Biochemist: A tryptophan on one of the target's strands offers its broad ring to a helical minibinder. The target is an SMI1/KNR4 family protein from Bacteroidota, or possibly one domain of it.

Its sequence is: MTKIEILPLDGVEIENVGKISLGQSKSEVEQLLGQPSTNSNQNRLFYTDYEFRIDLDKNGKIEFIEFIYGPFPERTELSIYGINPFQIGADQLLEVLTEKNNGRIDNSEADYCFGFLNIAVGVWRDATPKDIEESIAEMKVNNEYEENKDWIEEDLTKAKNFWTIGIGIKNYYQ

The 63-residue binder starts as: MTRFEEILEAILEKAREAYAATGKIDPVDVFFFIQNYYDLTKDPSERRKLRRAVEEKLRKELR

Here is the predicted structure of the unmutated complex.
Amino acid sequence: MTKIEILPLDGVEIENVGKISLGQSKSEVEQLLGQPSTNSNQNRLFYTDYEFRIDLDKNGKIEFIEFIYGPFPERTELSIYGINPFQIGADQLLEVLTEKNNGRIDNSEADYCFGFLNIAVGVWRDATPKDIEESIAEMKVNNEYEENKDWIEEDLTKAKNFWTIGIGIKNYYQ
Amino acid sequence: MTRFEEILEAILEKAREAYAATGKIDPVDVFFFIQNYYDLTKDPSERRKLRRAVEEKLRKELR
């Protein structure tokens, strides 16, 4: 497991590798991390080994870094503000980020997606526990629960946490 | 073809291309493909349905 410190408005520090800073160029990222995944293009660099995506602005500079394989990453162990964002429930993470942001929040897609404007942090999840509980209730009415139990219960567990966390340059969410 | 079906097929095609190129499908890469299209769907239940459909079809194709 690779330990990564997420530093809002600044970048990420990757244990035994170095720091990727917002505003760095594509060539600087590739010099430190090597070639990105074959799915990459000139605006998006995918790094499978670090479970994140790097978004580049129109000048080829990093504007956003997002960890995309939560809540149960296979390769990375994350820290932001002294906590692992994928090892605490969504409500607890929202409390921490709300306190650190101390300002406007884009909650137009709550409870799935939140943008914290002052710290330029974003979080996202595919479903809430309520969504999954409703699906389970419907499956039970239709006698479909037992054949789907393993995957729907896994989804319920995942829905308690956010799946992604990202950091951007100042004003990214504005 | 519906917009959902168009997006689903686009994701599956990217996964098949990666498989043809490398001989394997990394689950992290599958999620990369799916996430590229989440901004194109505004409905969270459709995002979940899309993810499930991709996983189900890839499991069948790789059996």
């Amino acid at each position: 497991m690779t330990k990564i410190e997420i530093l809002p408005l600044d970048g990420v520090e990757i244990e035994n590798v170095g720091k990727i800073s917002l505003g760095q160029s594509k060539s600087e990222v590739e010099q430190l991390l090597g070639q990105p995944s074959t799915n990459s293009n000139q605006n998006r660099l995918f790094y499978t080994d670090y479970e994140f995506r790097i978004d580049l602005d129109k000048n080829g500079k990093i504007e956003f870094i997002e960890f995309i394989y939560g809540p149960f990453p296979e390769r990375t162990e994350l820290s932001i503000y002294g906590i692992n964002p994928f090892q605490i429930g969504a409500d607890q993470l929202l409390e921490v980020l709300t306190e650190k942001n101390n300002g406007r929040i884009d909650n137009s897609e709550a409870d799935y997606c939140f943008g914290f404007l002052n710290i330029a942090v974003g979080v996202w999840r595919d479903a809430t526990p309520k969504d999954i509980e409703e699906s389970i209730a419907e499956m039970k009415v239709n006698n479909e629960y037992e054949e789907n139990k393993d995957w729907i219960e896994e989804d319920l567990t995942k829905a308690k946490n956010f799946w992604t966390i990202g950091i951007g340059i100042k004003n990214y969410y504005q | 073809m519906t917009r959902f079906e168009e997006i689903l097929e686009a994701i599956l095609e990217k996964a098949r291309e990666a498989y043809a190129a490398t001989g394997k499908i990394d689950p992290v890469d599958v999620f990369f493909f799916i996430q590229n299209y989440y901004d194109l769907t505004k409905d969270p239940s459709e995002r979940r349905k899309l993810r499930r459909a991709v996983e189900e079809k890839l499991r069948k194709e790789l059996r």

How do the two meet?

Structural biologist: Every structure and binding change here is computed from modelled interfaces, not measured. That tryptophan is the target's Trp124. The binder's second helix lies across the target's Phe46, Thr48, Ile68 and Tyr69 and reaches Trp124, while its third helix runs past the target's Asp126.

Biochemist: What happens with glutamate in place of Val28, in the second helix, and aspartate in place of Arg47, in the third?

Structural biologist: The pair is predicted to diminish binding greatly. Val28 rests against the target's Thr48, Glu51 and Tyr69, while Arg47 only grazes its Trp124 and Asp126. The variant has no reliable placement. Both swaps put an acid near a target acid, so repulsion is plausible, but neither can be blamed alone.

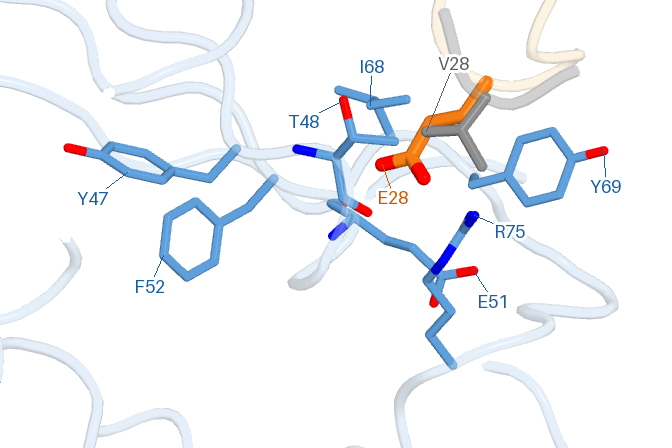
Glutamate in place of Val28, overlaid on the earlier pose near the target's Thr48, Glu51 and Tyr69, with the old side chain gray, the new one orange and target residues blue. Each close-up shows one of several predicted models, with close polar atoms joined by dashes; only those that persist from model to model count as bonds in the text.

Biochemist: And lysine in place of Asp26, in a loop, with tryptophan in place of Phe33, in the second helix?

Structural biologist: That is a poorer predicted binder, so the starting design stays. Asp26 forms a salt bridge with the target's Arg75, and Phe33 leans on its Asn39. Lysine would face a like charge and tryptophan needs more room, though the variant's pose is too uncertain to confirm either problem.

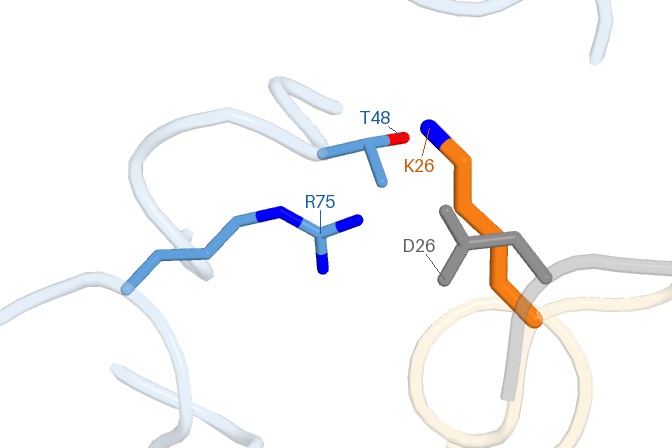
Lysine in place of Asp26, overlaid on the earlier pose beside the target's Thr48 and Arg75.

Biochemist: What about valine in place of Arg47, alone?

Structural biologist: It is predicted to boost binding, and this becomes the best design so far. Valine settles against the target's Trp124, which arginine hardly reaches. The binder's Leu40 and the backbone of its Pro44 also engage Trp124, and its Thr41 meets the target's Tyr173. A compact nonpolar group probably lets this whole stretch sit closer.

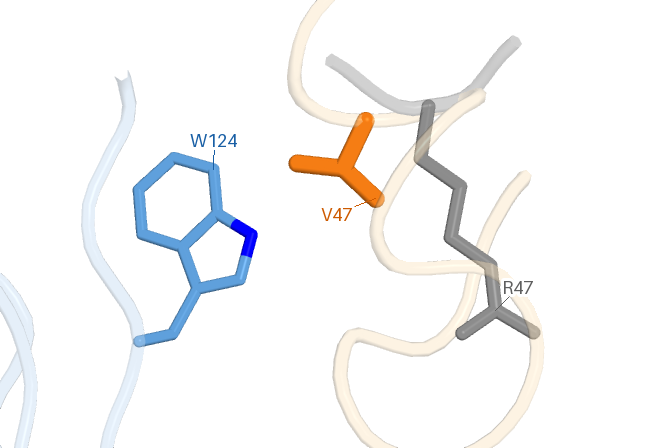
Valine in place of Arg47 beside the target's Trp124, with the old binder overlaid on the new pose.

Biochemist: In the second helix, how about tyrosine in place of Val28 and leucine in place of Phe32?

Structural biologist: The predicted effect is negative. Tyrosine gains a hydrogen bond to the backbone of the target's Tyr69 but leaves Thr48. Leucine keeps the target's Phe46 and Ile68 while giving up Tyr47, Thr48 and Phe52. The binder's Asp26 salt bridge and Asp29 hydrogen bond also go, suggesting that this end of the helix shifts.

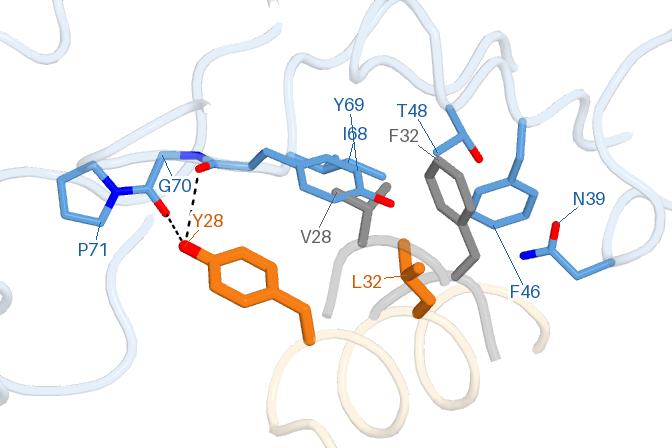
Leucine in place of Phe32 and tyrosine in place of Val28, near the target's Phe46, Thr48, Ile68 and Tyr69.

Biochemist: Suppose we have proline in place of Leu40, in the loop after that helix, and serine in place of Arg51, in the third helix?

Structural biologist: This is a far better predicted binder, and both swaps carry forward. Proline keeps leucine's contacts with the target's Trp124 and Thr164 and adds Glu66. Nearby, the binder's Asp39 gains a salt bridge to the target's Arg53, and Thr41 nestles against the target's Cys113 and Gly122. Serine gives up arginine's salt bridge to the target's Asp126 and makes little contact. Proline may hold the loop in a favorable shape, but the two contributions cannot be separated.

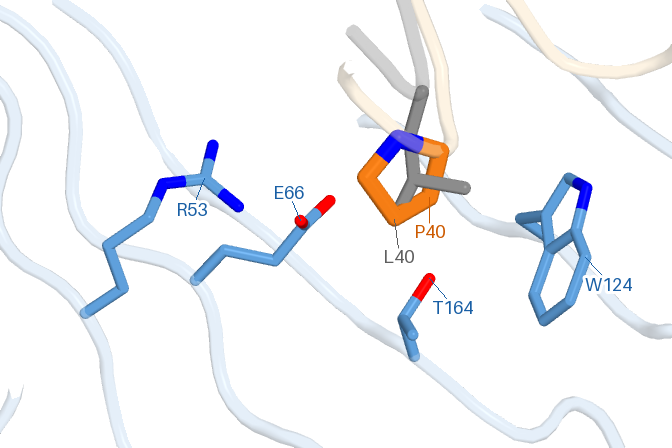
Proline in place of Leu40, among the target's Arg53, Glu66, Trp124 and Thr164.

Biochemist: In the same loop, what does histidine in place of Thr41 do?

Structural biologist: It is predicted to be very damaging. Threonine fits against the target's Cys113, Gly122 and Val123 and hydrogen-bonds to Tyr173. Histidine keeps that bond and adds one to the target's Glu66, but leaves Cys113. Its binder neighbors lose out too: Pro40 parts from the target's Glu66 and Thr164, and Lys42 loses its bond to the target's Tyr172. The larger ring seems to displace the loop.

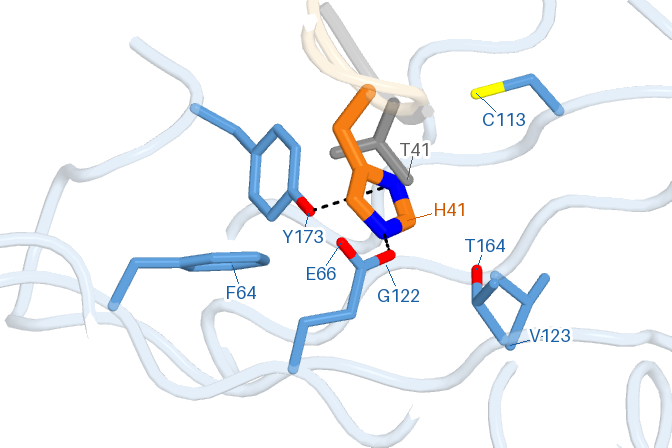
Histidine in place of Thr41, near the target's Phe64, Glu66, Cys113 and Tyr173.

Biochemist: And asparagine in place of Asp26?

Structural biologist: That swap is predicted to diminish binding sharply. Asparagine is about the same size but neutral, and the salt bridge with the target's Arg75 fades to a glancing contact. The negative charge appears to be what matters.

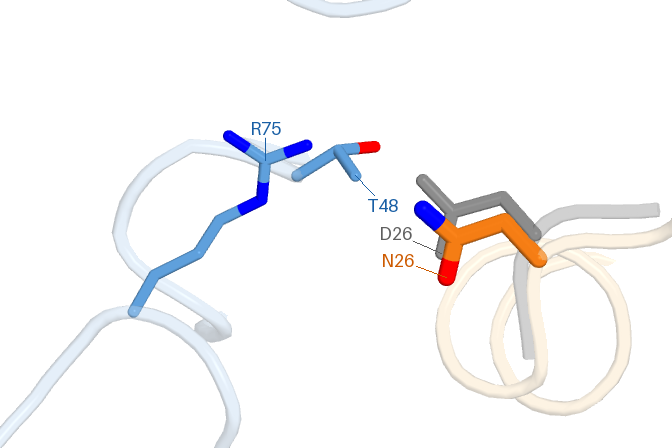
Asparagine in place of Asp26, beside the target's Thr48 and Arg75.

Biochemist: What of tryptophan in place of both Val28 and Pro44, the latter early in the third helix?

Structural biologist: The variant is a much poorer predicted binder. Val28 touches the target's Thr48 and Glu51, while Pro44 sits against its Glu109 and Cys113 and makes a backbone hydrogen bond to Trp124. No dependable pose emerges with the tryptophans, perhaps because one or both are too bulky.

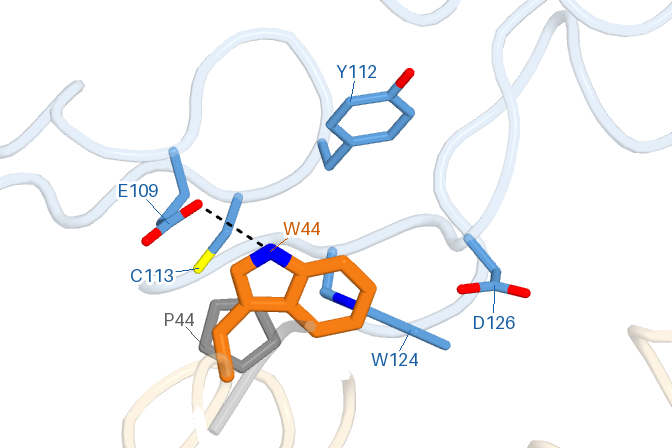
Tryptophan in place of Pro44, near the target's Glu109, Cys113 and Trp124.

Biochemist: How about valine in place of Pro40, with lysine in place of Arg48 in the third helix?

Structural biologist: The predicted effect is strongly negative. Arg48 lies along the target's Tyr112 and Trp124 and hydrogen-bonds to the backbone of Asp126. Lysine keeps the charge but lacks arginine's flat tip, and valine lacks the proline ring that meets the target's Glu66, Trp124 and Thr164. Either loss could matter, as the variant cannot be placed with confidence.

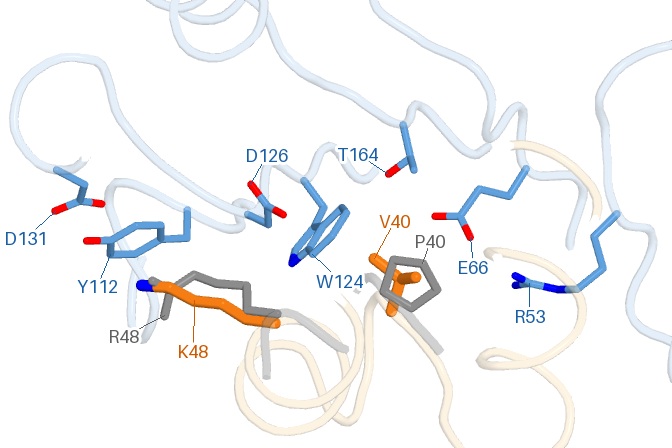
Lysine in place of Arg48 and valine in place of Pro40, near the target's Glu66, Tyr112, Trp124 and Asp126.

Biochemist: And arginine in place of Lys14, in the first helix, with proline in place of Glu55, in the third?

Structural biologist: They are predicted to be tolerated, with no real change, and are not kept. Arginine hydrogen-bonds to the target's Asn39, which lysine only brushes here. Neither glutamate nor proline has a lasting target contact at position 55.

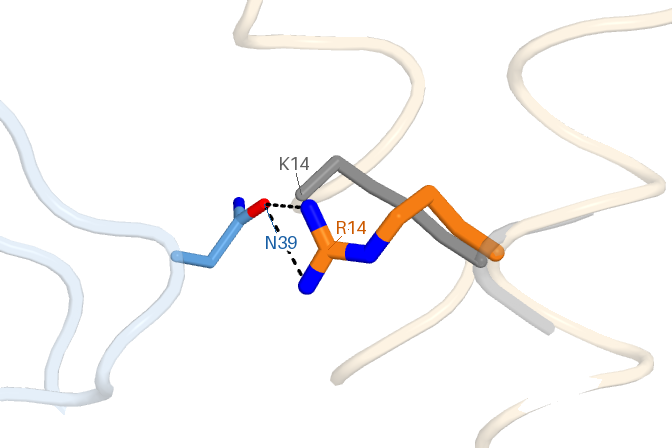
Arginine in place of Lys14, beside the target's Asn39.

Biochemist: What follows from tyrosine in place of Gln35, in the second helix, and leucine in place of Pro44?

Structural biologist: Together they are predicted to be severely damaging. Gln35 lies against the target's Phe46, hydrogen-bonds to its Arg53 and makes a backbone bond to its Arg44. Tyrosine may not fit that polar niche, and leucine may disturb proline's seat by the target's Cys113. With no trustworthy pose, both remain guesses.

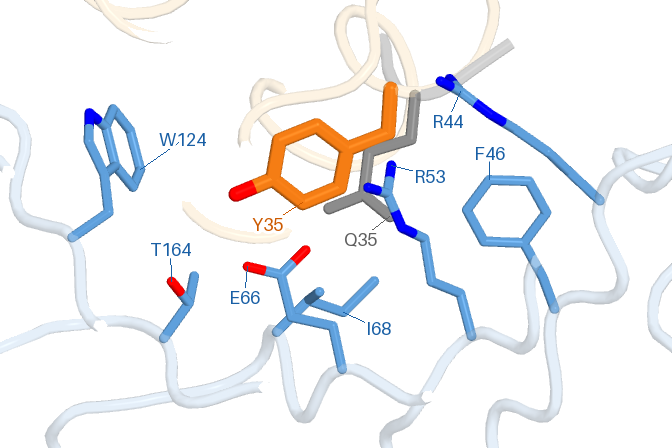
Tyrosine in place of Gln35, near the target's Arg44, Phe46 and Arg53.

Biochemist: Also in the second helix, what about aspartate in place of Pro27 and tyrosine in place of Phe32?

Structural biologist: That gives a far poorer predicted binder. Position 27 has no stable target contact either way. Tyrosine retains the target's Asn39, Phe46 and Thr48 but loses Tyr47, Phe52 and Ile68. The binder's Asp26 salt bridge and Val28 packing vanish too, so either swap may be unseating the start of the helix.

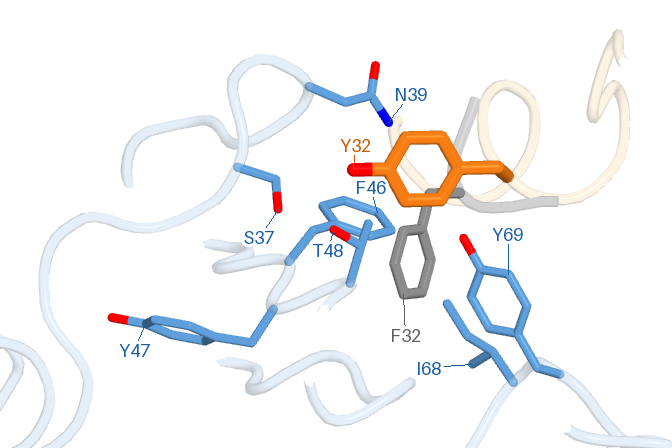
Tyrosine in place of Phe32, near the target's Asn39, Phe46, Thr48 and Ile68.

Biochemist: And tyrosine in place of Phe31, in that helix, with phenylalanine in place of Pro40?

Structural biologist: They are predicted to diminish binding greatly. Yet tyrosine still meets the target's Ile68, Trp124 and Trp163, and phenylalanine keeps proline's partners and adds Ile68. The binder's Lys42 loses its hydrogen bond to the target's Tyr172, but the contacts hardly explain so large a drop.

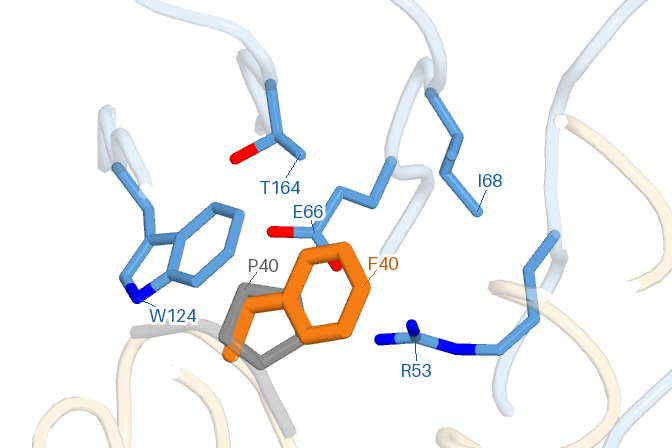
Phenylalanine in place of Pro40, among the target's Glu66, Ile68, Trp124 and Thr164.

Biochemist: In the third helix, how do leucine in place of Val47 and tyrosine in place of Arg59 fare?

Structural biologist: They are predicted to be damaging. Leucine still touches the target's Trp124, and tyrosine keeps the target's Trp151 while bonding to the backbone of Glu147. However, the binder's loop loses its salt bridge to the target's Arg53 and its fit against Cys113 and Gly122. A changed helix fit may pull the loop away.

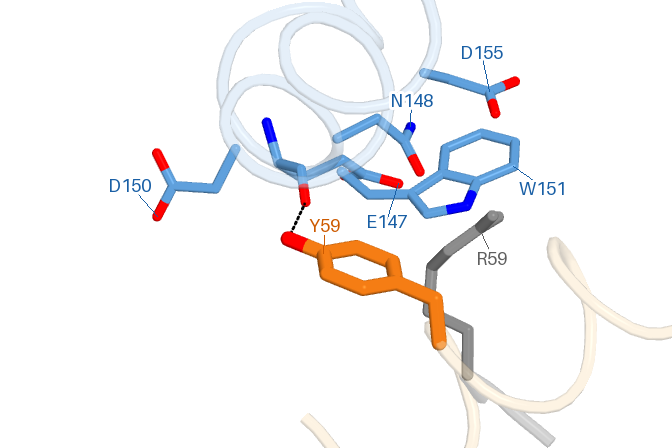
Tyrosine in place of Arg59, near the target's Glu147 and Trp151.

Biochemist: What about methionine in place of Pro44 and isoleucine in place of Ser51?

Structural biologist: The predicted effect is strongly negative, and the pose is unresolved. Ser51 only skims the target's Trp124, Asp126 and Trp163, whereas Pro44 is closely engaged. Each variant replacing that proline loses a clear pose, which suggests it matters, though it never changes alone.

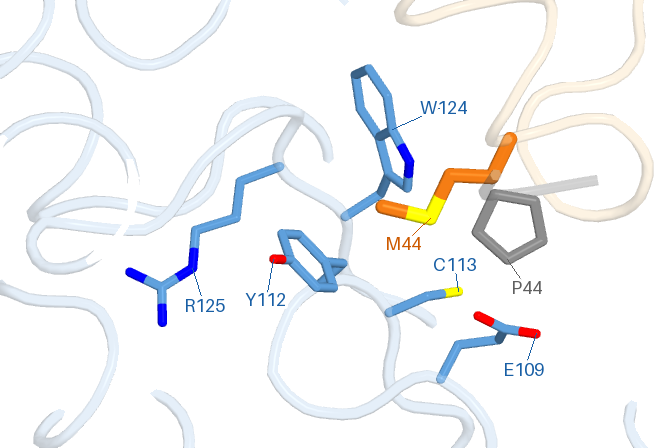
Methionine in place of Pro44, near the target's Glu109, Cys113 and Trp124.

Biochemist: And histidine in place of Phe32, with glutamine in place of Arg52 in the third helix?

Structural biologist: The pair is predicted to be advantageous and joins the best design so far. Histidine keeps the backbone bond to the target's Asn39 and contact with Phe46 and Ile68, while releasing Tyr47, Thr48 and Phe52. Glutamine trades a salt bridge with the target's Asp126 for hydrogen bonds to its side chain and backbone. Those bonds may offset the lost packing, but neither swap is isolated.

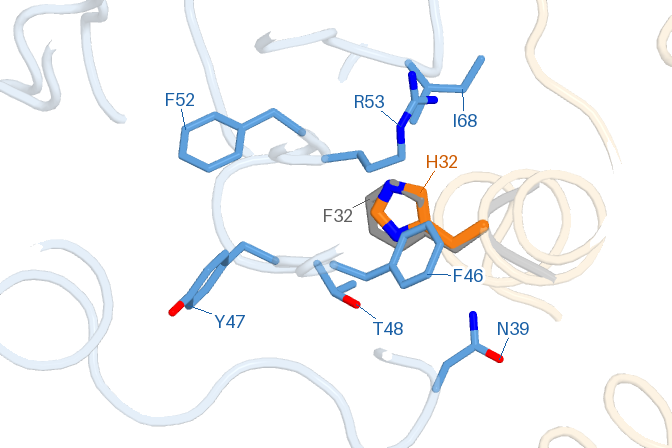
Histidine in place of Phe32, near the target's Asn39, Phe46 and Ile68.

Biochemist: What happens with glycine in place of Gln35 and valine in place of Arg59?

Structural biologist: The variant is a much poorer predicted binder, with no reliable placement. Glycine removes the side chain that meets the target's Phe46 and Arg53, and valine may be too short to reach its Trp151. Both also tend to favor helices less than the residues they replace.

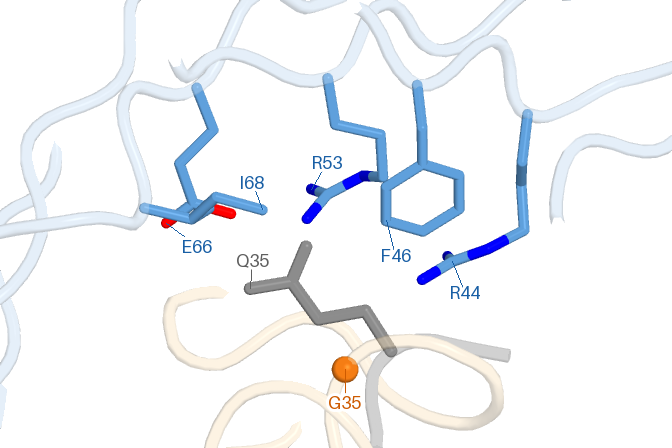
Glycine in place of Gln35, near the target's Arg44, Phe46 and Arg53.

Biochemist: So which design is best overall?

Structural biologist: The one with histidine in place of Phe32, proline in place of Leu40, valine in place of Arg47, serine in place of Arg51 and glutamine in place of Arg52. It is a far better predicted binder than the start, with a confidently modelled interface.

Its sequence is: MTRFEEILEAILEKAREAYAATGKIDPVDVFHFIQNYYDPTKDPSEVRKLSQAVEEKLRKELR

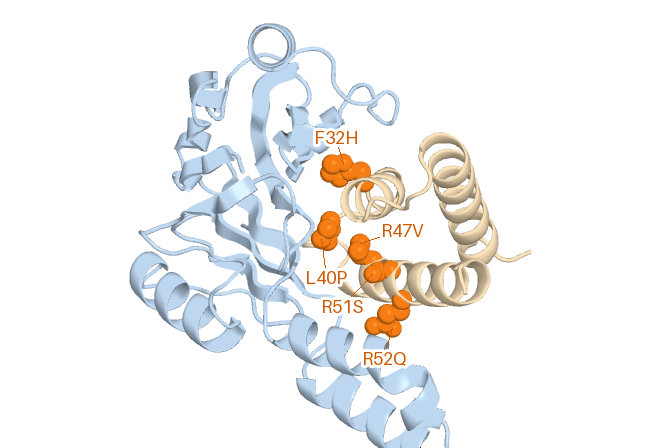
The whole final complex, with the target pale blue, the binder pale orange and side chains that differ from the start as orange spheres.

Biochemist: What does this target want from a binder?

Structural biologist: The predictions favor close packing around the target's Trp124, supplied by the binder's aromatic Phe31, compact Pro40, Pro44 and Val47, and long Arg48. They favor acids at binder positions 26 and 39, facing target arginines, and a small threonine at 41. Along the second helix, the favored design has valine at 28, histidine at 32 and glutamine at 35, covering the target's Thr48, Ile68 and Phe46. Neutral polar residues at 51 and 52 hydrogen-bond to the target's Asp126.

The predictions argue against removing the charge at binder position 26 or putting a bulky ring at 41. Less certainly, since the swaps come paired, they discourage bulk or an acid at 28 and replacing Gln35, Pro40 or Pro44. A new hydrogen bond is not expected to help when it comes at the cost of the binder's existing loop contacts.